A tyrosine on a helix, flanked by loops and near a histidine on another helix, marks this site on an XRE family transcriptional regulator from Catellatospora.

Target: MPSRQMPHFAERYNRLVEAIRPGGVRQTDELVARAVEVSAQYIGMLRTGKRANPSHGLLRRIAAHFGVDVAYFLDPARAAAIDGELELLGALRDARVRRVAYRLTGLSPASLDLAAEVVERLRALEGLYDDQ

Starting nanobody: EVQLLESGGGLVQPGGSLRLSCAASGRTISNYDLAWFRQAPGKERELVSEISRDGGTYYADSVKGRFTISRDNSKNTLYLQMNSLKPEDTAVYYCNALLLSRRGVYEYWGQGTLVTVSS

Co-folded model of the target and the binder:
């Protein structure tokens, strides 16, 4: 069994596919495979975890395709930071979320604190609890 | 088909140096990602270093700063310069060649060369 196994690759790859759409299009196995010059079958095996041993050269090409630092695949601390950015990017895809974010600009720090409290109360009412 | 043959292993004292070579035959390897793996007795094979087809390199933390991977496409050969060797570097070293293409994935291994670091 190769020691280069990357057990988190599929999870991290799927987060990129969900959060980032280069060119505005859904990132199918075939589209990604063409962009990174491998077979669509191999991309599918990596995506589903049937293979977990991509070369570092392939990791760099995948990272470049999605516009992220290759450290996303290699460094757990950088992966956690980038995951937070991906979550925000995905949330901002909703036009209603973007509109609220835009309307918050220019508010005082005190007003932003109040807005955050209101949002937390709304989330609690909807059963959207976050672990702290 | 690609055949890989490693050479340059041997017995060396701690702090010493060795240069491993991996001669490829059957096909030119310029489009391959090339790597060195090693396997110590009783342990699983581990990646030591990789040089991609575009020249980018990777080193395991345990060898970074001491080992240098390189390739010479005109000689169809992969190299590993190993400096400041430690007893922990004792292992059989394997050459690996990986072709990732639109048509498929092809991977080849050498038979290995033994490196022993002992006083």
């Amino acid at each position: 069994m190769p020691s280069r196994q990357m057990p988190h690759f599929a999870e991290r790859y799927n987060r990129l596919v969900e959060a980032i759409r280069p060119g505005g299009v859904r990132q199918t196995d075939e589209l990604v495979a063409r962009a990174v010059e491998v077979s669509a079958q191999y991309i599918g095996m990596l995506r589903t975890g049937k293979r977990a041993n991509p070369s570092h050269g392939l990791l760099r090409r995948i990272a470049a395709h999605f516009g992220v630092d290759v450290a996303y695949f290699l460094d757990p601390a950088r992966a956690a930071a980038i995951d937070g950015e991906l979550e925000l990017l995905g949330a901002l895809r909703d036009a209603r979320v973007r509109r609220v974010a835009y309307r918050l600009t220019g508010l005082s720090p005190a007003s932003l604190d109040l807005a955050a409290e209101v949002v937390e109360r709304l989330r609690a009412l909807e059963g959207l609890y976050d672990d702290q | 088909e690609v055949q890989l043959l490693e050479s340059g292993g041997g017995l060396v004292q701690p702090g010493g140096s060795l240069r491993l070579s991996c001669a490829a035959s059957g096909r030119t390897i310029s489009n391959y990602d090339l790597a060195w793996f090693r396997q110590a007795p009783g342990k699983e094979r581990e990646l030591v270093s990789e040089i991609s087809r575009d020249g980018g390199t990777y080193y395991a933390d345990s060898v970074k700063g001491r080992f240098t991977i390189s390739r010479d496409n005109s000689k169809n050969t992969l190299y590993l310069q190993m400096n400041s060797l430690k007893p922990e570097d004792t292992a059989v070293y394997y050459c690996n060649a990986l072709l990732l293409s639109r048509r498929g994935v092809y991977e080849y291994w050498g038979q290995g060369t033994l490196v022993t670091v002992s006083s």

All structures and outcomes here are computed, with nothing measured at the bench. Each trial mutates the parent, the best nanobody so far. Mutated positions always belong to the binder, whose binding loops are CDR1, CDR2 and CDR3.

Problem 1. What follows from S to Y at position 101 and G to N at position 104, both in CDR3?

Solution. The pair is expected to hurt. The binder sits differently, and position 101 loses its backbone hydrogen bond to target S39. Position 104 only grazes that serine before and after.

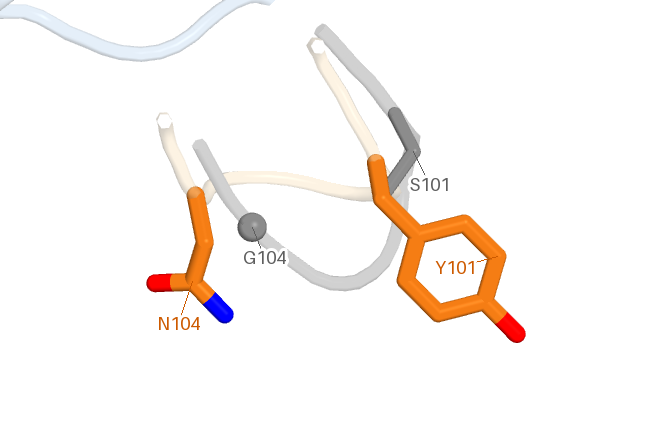
S to Y at position 101 and G to N at position 104, with the old binder overlaid on the new pose (old side chains gray, new orange, target residues blue, though none is near enough here). Here and below, any dashes link polar atoms that lie close in one sampled model; the discussion ignores those that don't recur across predictions.

Problem 2. How do D to A at position 54 (CDR2) and L to Y at position 98 (CDR3) fare?

Solution. They score far below the parent, with no reliable binding arrangement. Alanine cannot keep the salt bridge to target R60, and tyrosine may crowd target S55, where leucine rested. Either could be responsible.

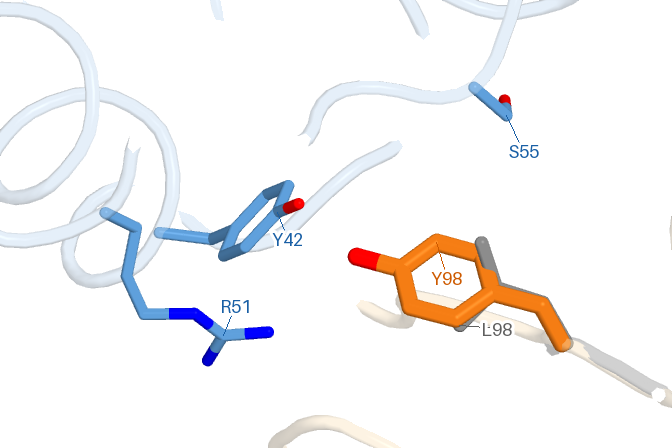
L to Y at position 98, overlaid on the parent's pose near target Y42, R51 and S55.

Problem 3. What about L to T at position 98 with G to H at position 104?

Solution. A much weaker binder is expected, and its placement is uncertain. Threonine may cover target S55 less well than leucine, or histidine may not fit where glycine skirted target S39.

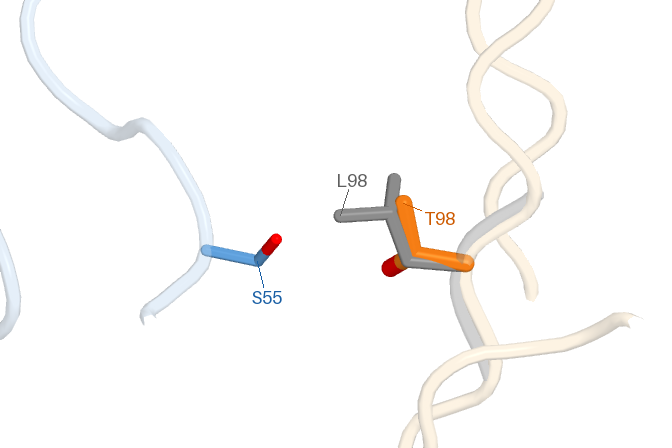
L to T at position 98, overlaid on the parent's pose beside target S55.

Problem 4. In CDR2, what do R to P at position 53 and Y to G at position 58 do?

Solution. They are predicted to be very damaging, leaving no convincing complex. The arginine paired with target E37, though near the like charge of target R61, and the tyrosine lay against target H56. Both side chains go, and proline may also distort the loop.

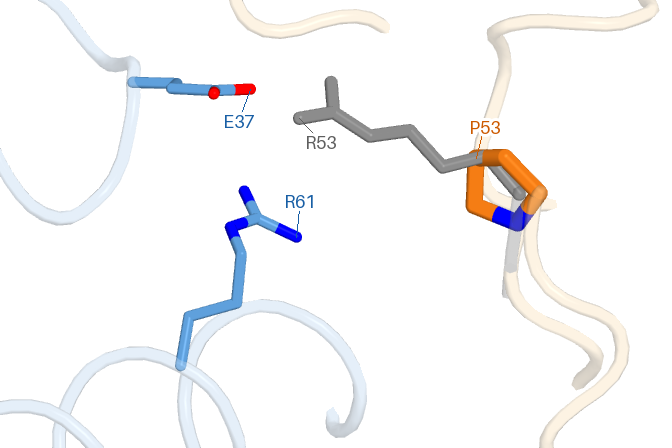
R to P at position 53, overlaid on the parent's pose near target E37 and R61.

Problem 5. What comes of L to E at position 100, in CDR3?

Solution. It is expected to help, and this variant becomes the parent. Leucine lay against target V38, Y42 and L58. Glutamate still touches the last two and adds hydrogen bonds to target Y42 and to the side chain and backbone of target S55. Satisfying these polar groups apparently outweighs the loss of salt bridges to target E30 and E37.

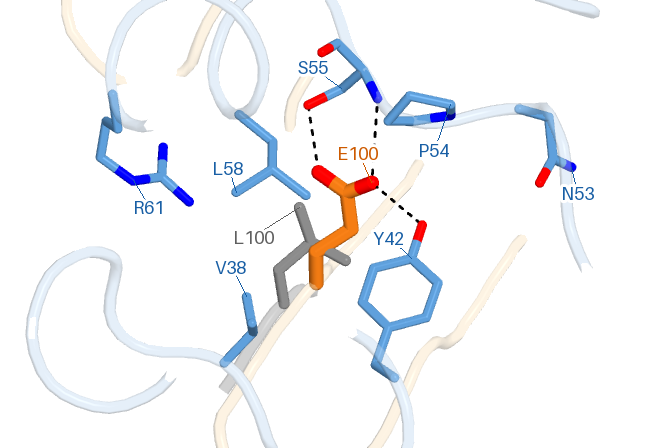
L to E at position 100, among target V38, Y42, S55 and L58.

Problem 6. How does E to I at position 100 compare?

Solution. It scores far below the new parent and cannot be placed reliably. Isoleucine offers bulk but no side-chain hydrogen bonds, suggesting that those to target Y42 and S55 matter. Its branched shape may also fit worse than the original leucine.

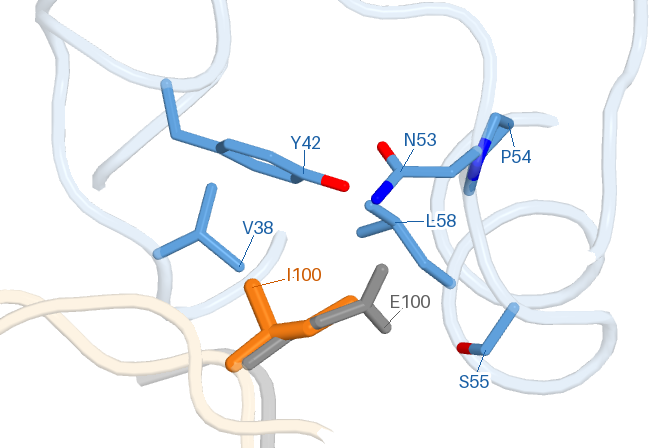
E to I at position 100, among target Y42, S55 and L58.

Problem 7. What happens with S to Y at position 101 and R to Y at position 102, in CDR3?

Solution. The pair is expected to hurt badly, and no dependable pose emerges. The serine bonded to the backbone of target S39, while the arginine leaned on target E37 and V38. Adjacent rings may be too bulky for this stretch.

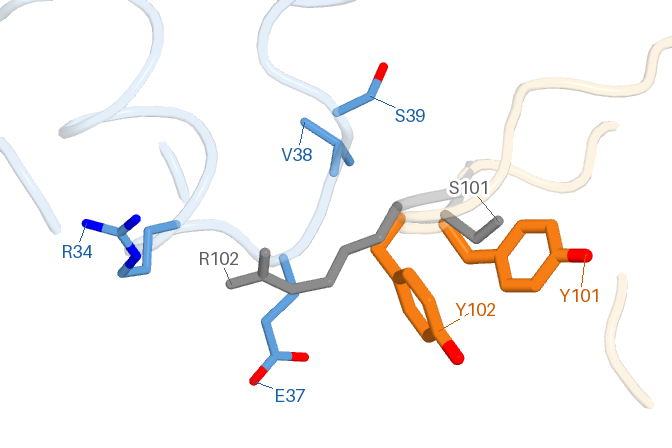
S to Y at position 101 and R to Y at position 102, near target E37, V38 and S39.

Problem 8. What is the effect of E to L at position 50, in CDR2?

Solution. It is predicted to be severely damaging, with the complex left uncertain. Glutamate formed a salt bridge with target R4 and hydrogen bonds with the side chain and backbone of target H56. Leucine can supply none of these, which probably explains the drop.

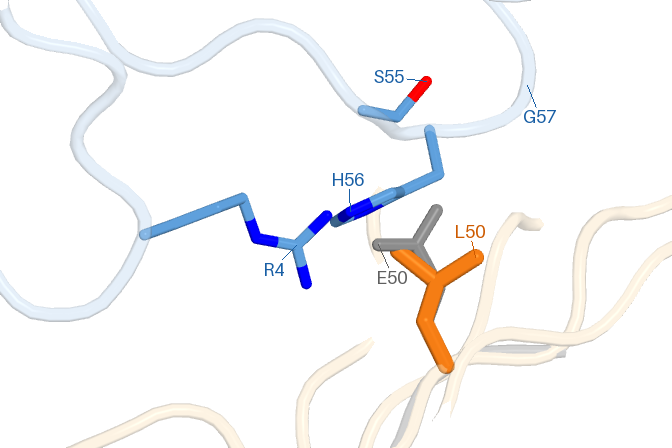
E to L at position 50, overlaid on the parent's pose near target R4, S55 and H56.

Problem 9. How do A to R at position 35 (CDR1) and R to N at position 102 fare?

Solution. Together they are predicted to be advantageous, and both are kept. Alanine hardly reached target R4, whereas arginine donates a hydrogen bond to the backbone of target N53. Asparagine stays against target V38 and removes a positive charge near target R34. As the pose shifts, binder F37 meets target N53 and binder E107 pairs with target R51, while bonds to target R60 disappear. Neither mutation can be credited alone.

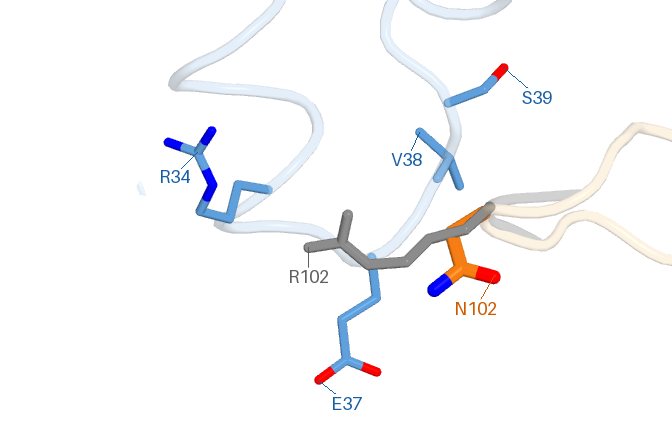
R to N at position 102, near target R34, E37 and V38.

Problem 10. What about Y to R at position 58 with L to V at position 98?

Solution. The pair is predicted to be tolerated, scoring about level with the parent, which stays. Arginine preserves contact with target H56 and reaches target L74, while the shorter valine nearly loses target S55. A gain and a loss may cancel.

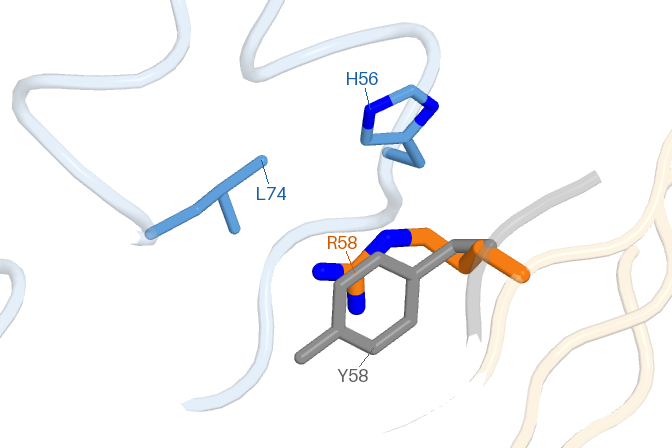
Y to R at position 58, beside target H56 and L74.

Problem 11. What follows from R to Y at position 35 and S to D at position 52 (CDR2)?

Solution. This is expected to be a far weaker binder, with no trustworthy pose. Tyrosine probably cannot reproduce arginine's bond to the backbone of target N53. The serine had no lasting contact, so aspartate's share is unclear.

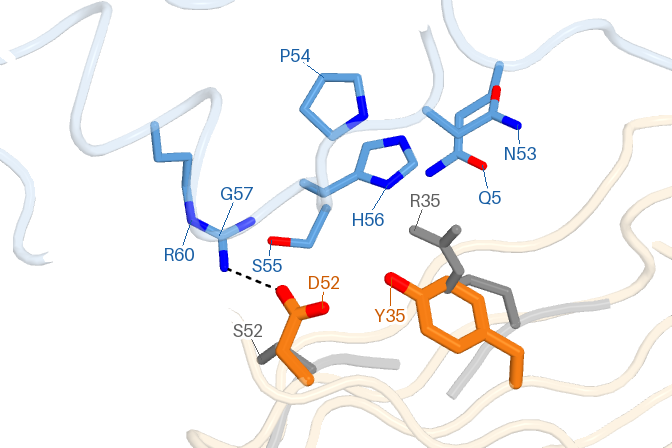
R to Y at position 35 and S to D at position 52, near target N53, H56 and R60.

Problem 12. What do D to T at position 54 and S to T at position 101 do?

Solution. They score above the parent and are carried forward. Position 54 has no stable contact either way, and position 101 keeps its backbone bond to target S39. Binder V105 gains contact with target R51, but the mutated residues' own contacts do not explain the improvement.

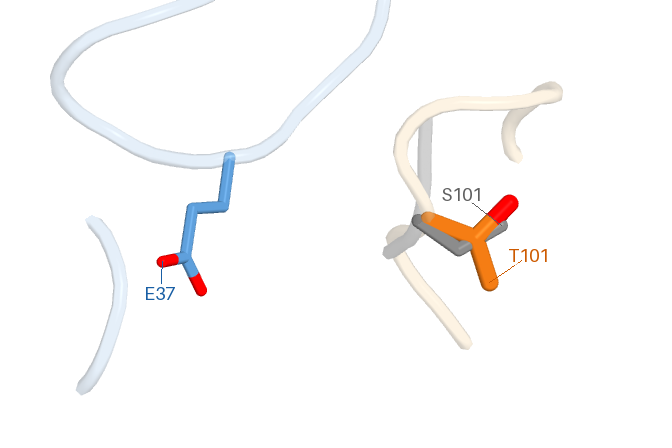
S to T at position 101, near target E37.

Problem 13. How do N to R at position 102 and V to I at position 105, both in CDR3, compare?

Solution. They are predicted to be roughly neutral, so the parent stands. Position 102 trades target V38 for target E37, and isoleucine covers target Y42 and R51 as valine did. Both positions seem to allow some variety.

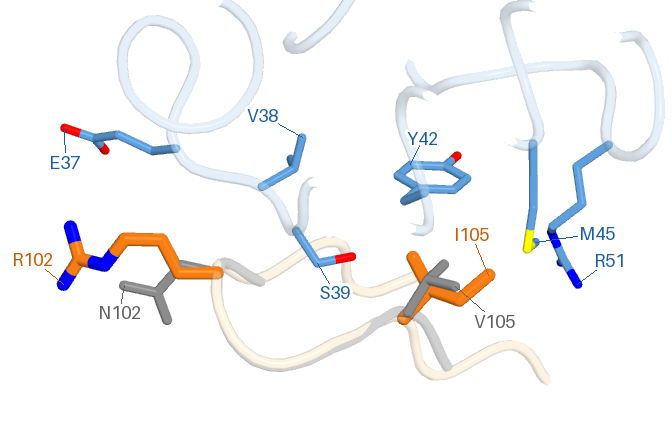
N to R at position 102 and V to I at position 105, near target E37, V38, Y42 and R51.

Problem 14. What comes of L to W at position 98?

Solution. It is expected to hurt greatly. Tryptophan contacts target N53 instead of target S55. Binder F37 loses target N53, and binder V105 and E107 lose target R51, although binder L47 picks up target Q5. The large ring seems to pry neighboring contacts apart.

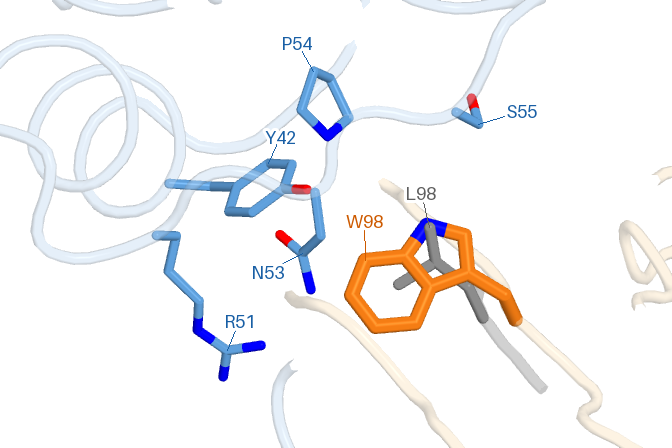
L to W at position 98, among target Y42, R51, N53 and S55.

Problem 15. What happens with E to L at position 50 and Y to L at position 58?

Solution. The variant scores far below the parent. Glutamate's hydrogen bonds and tyrosine's ring both held target H56, which the leucines scarcely reach. The mutation at position 50 was damaging alone in trial 8, so it may suffice here.

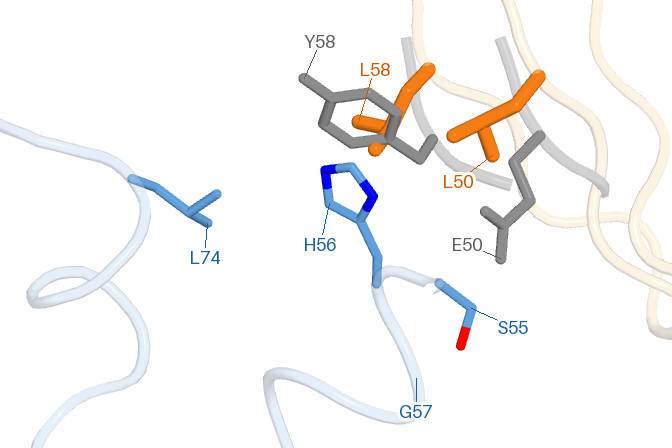
E to L at position 50 and Y to L at position 58, near target S55, H56 and L74.

Problem 16. What is the effect of R to L at position 35?

Solution. Heavy damage is predicted, and the binder has no assured placement. Leucine's side chain cannot hydrogen bond to the backbone of target N53. This single mutation supports a real role for the arginine in the modelled interface.

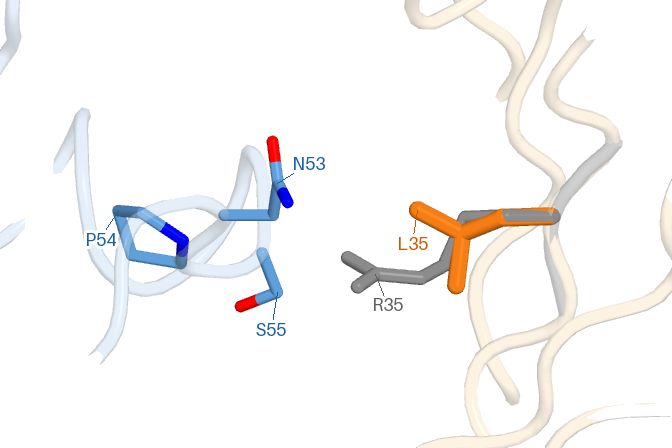
R to L at position 35, overlaid on the parent's pose near target N53, P54 and S55.

Problem 17. How does E to I at position 100 fare in the present parent?

Solution. A much weaker binder is again expected, without a credible pose. The mutations gained since trial 6 apparently cannot replace glutamate's hydrogen bonds to target Y42 and S55.

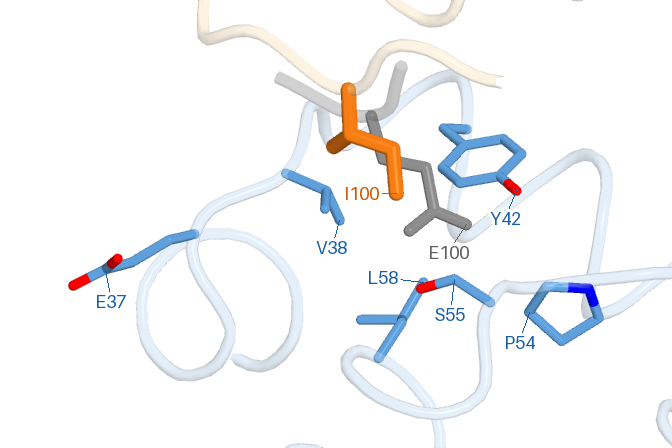
E to I at position 100, overlaid on the parent's pose near target Y42, S55 and L58.

The best design comes from trial 12 and scores far above the start, with a confidently predicted interface. It carries the new residues R35, T54, E100, T101 and N102.

Final nanobody: EVQLLESGGGLVQPGGSLRLSCAASGRTISNYDLRWFRQAPGKERELVSEISRTGGTYYADSVKGRFTISRDNSKNTLYLQMNSLKPEDTAVYYCNALLETNRGVYEYWGQGTLVTVSS

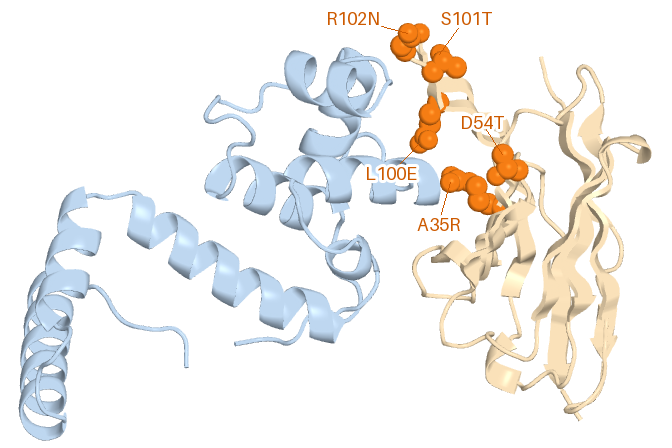
The final complex, with the target pale blue, the binder pale orange and side chains that differ from the start as orange spheres.

The predictions favor a binder with three polar anchors: glutamate at position 100 for target Y42 and S55, glutamate at position 50 for target H56, and arginine at position 35 for the backbone of target N53. Around these, they favor a modest aliphatic residue at position 98, tyrosine or arginine at 58, and valine or isoleucine at 105. A small residue at 101 preserves the backbone bond to target S39, and glutamate at 107 complements target R51.

They disfavor hydrophobic replacements for the anchors and tryptophan at position 98. Tyrosine at 98, 101 or 102 also looks risky, though that evidence comes only from paired mutations.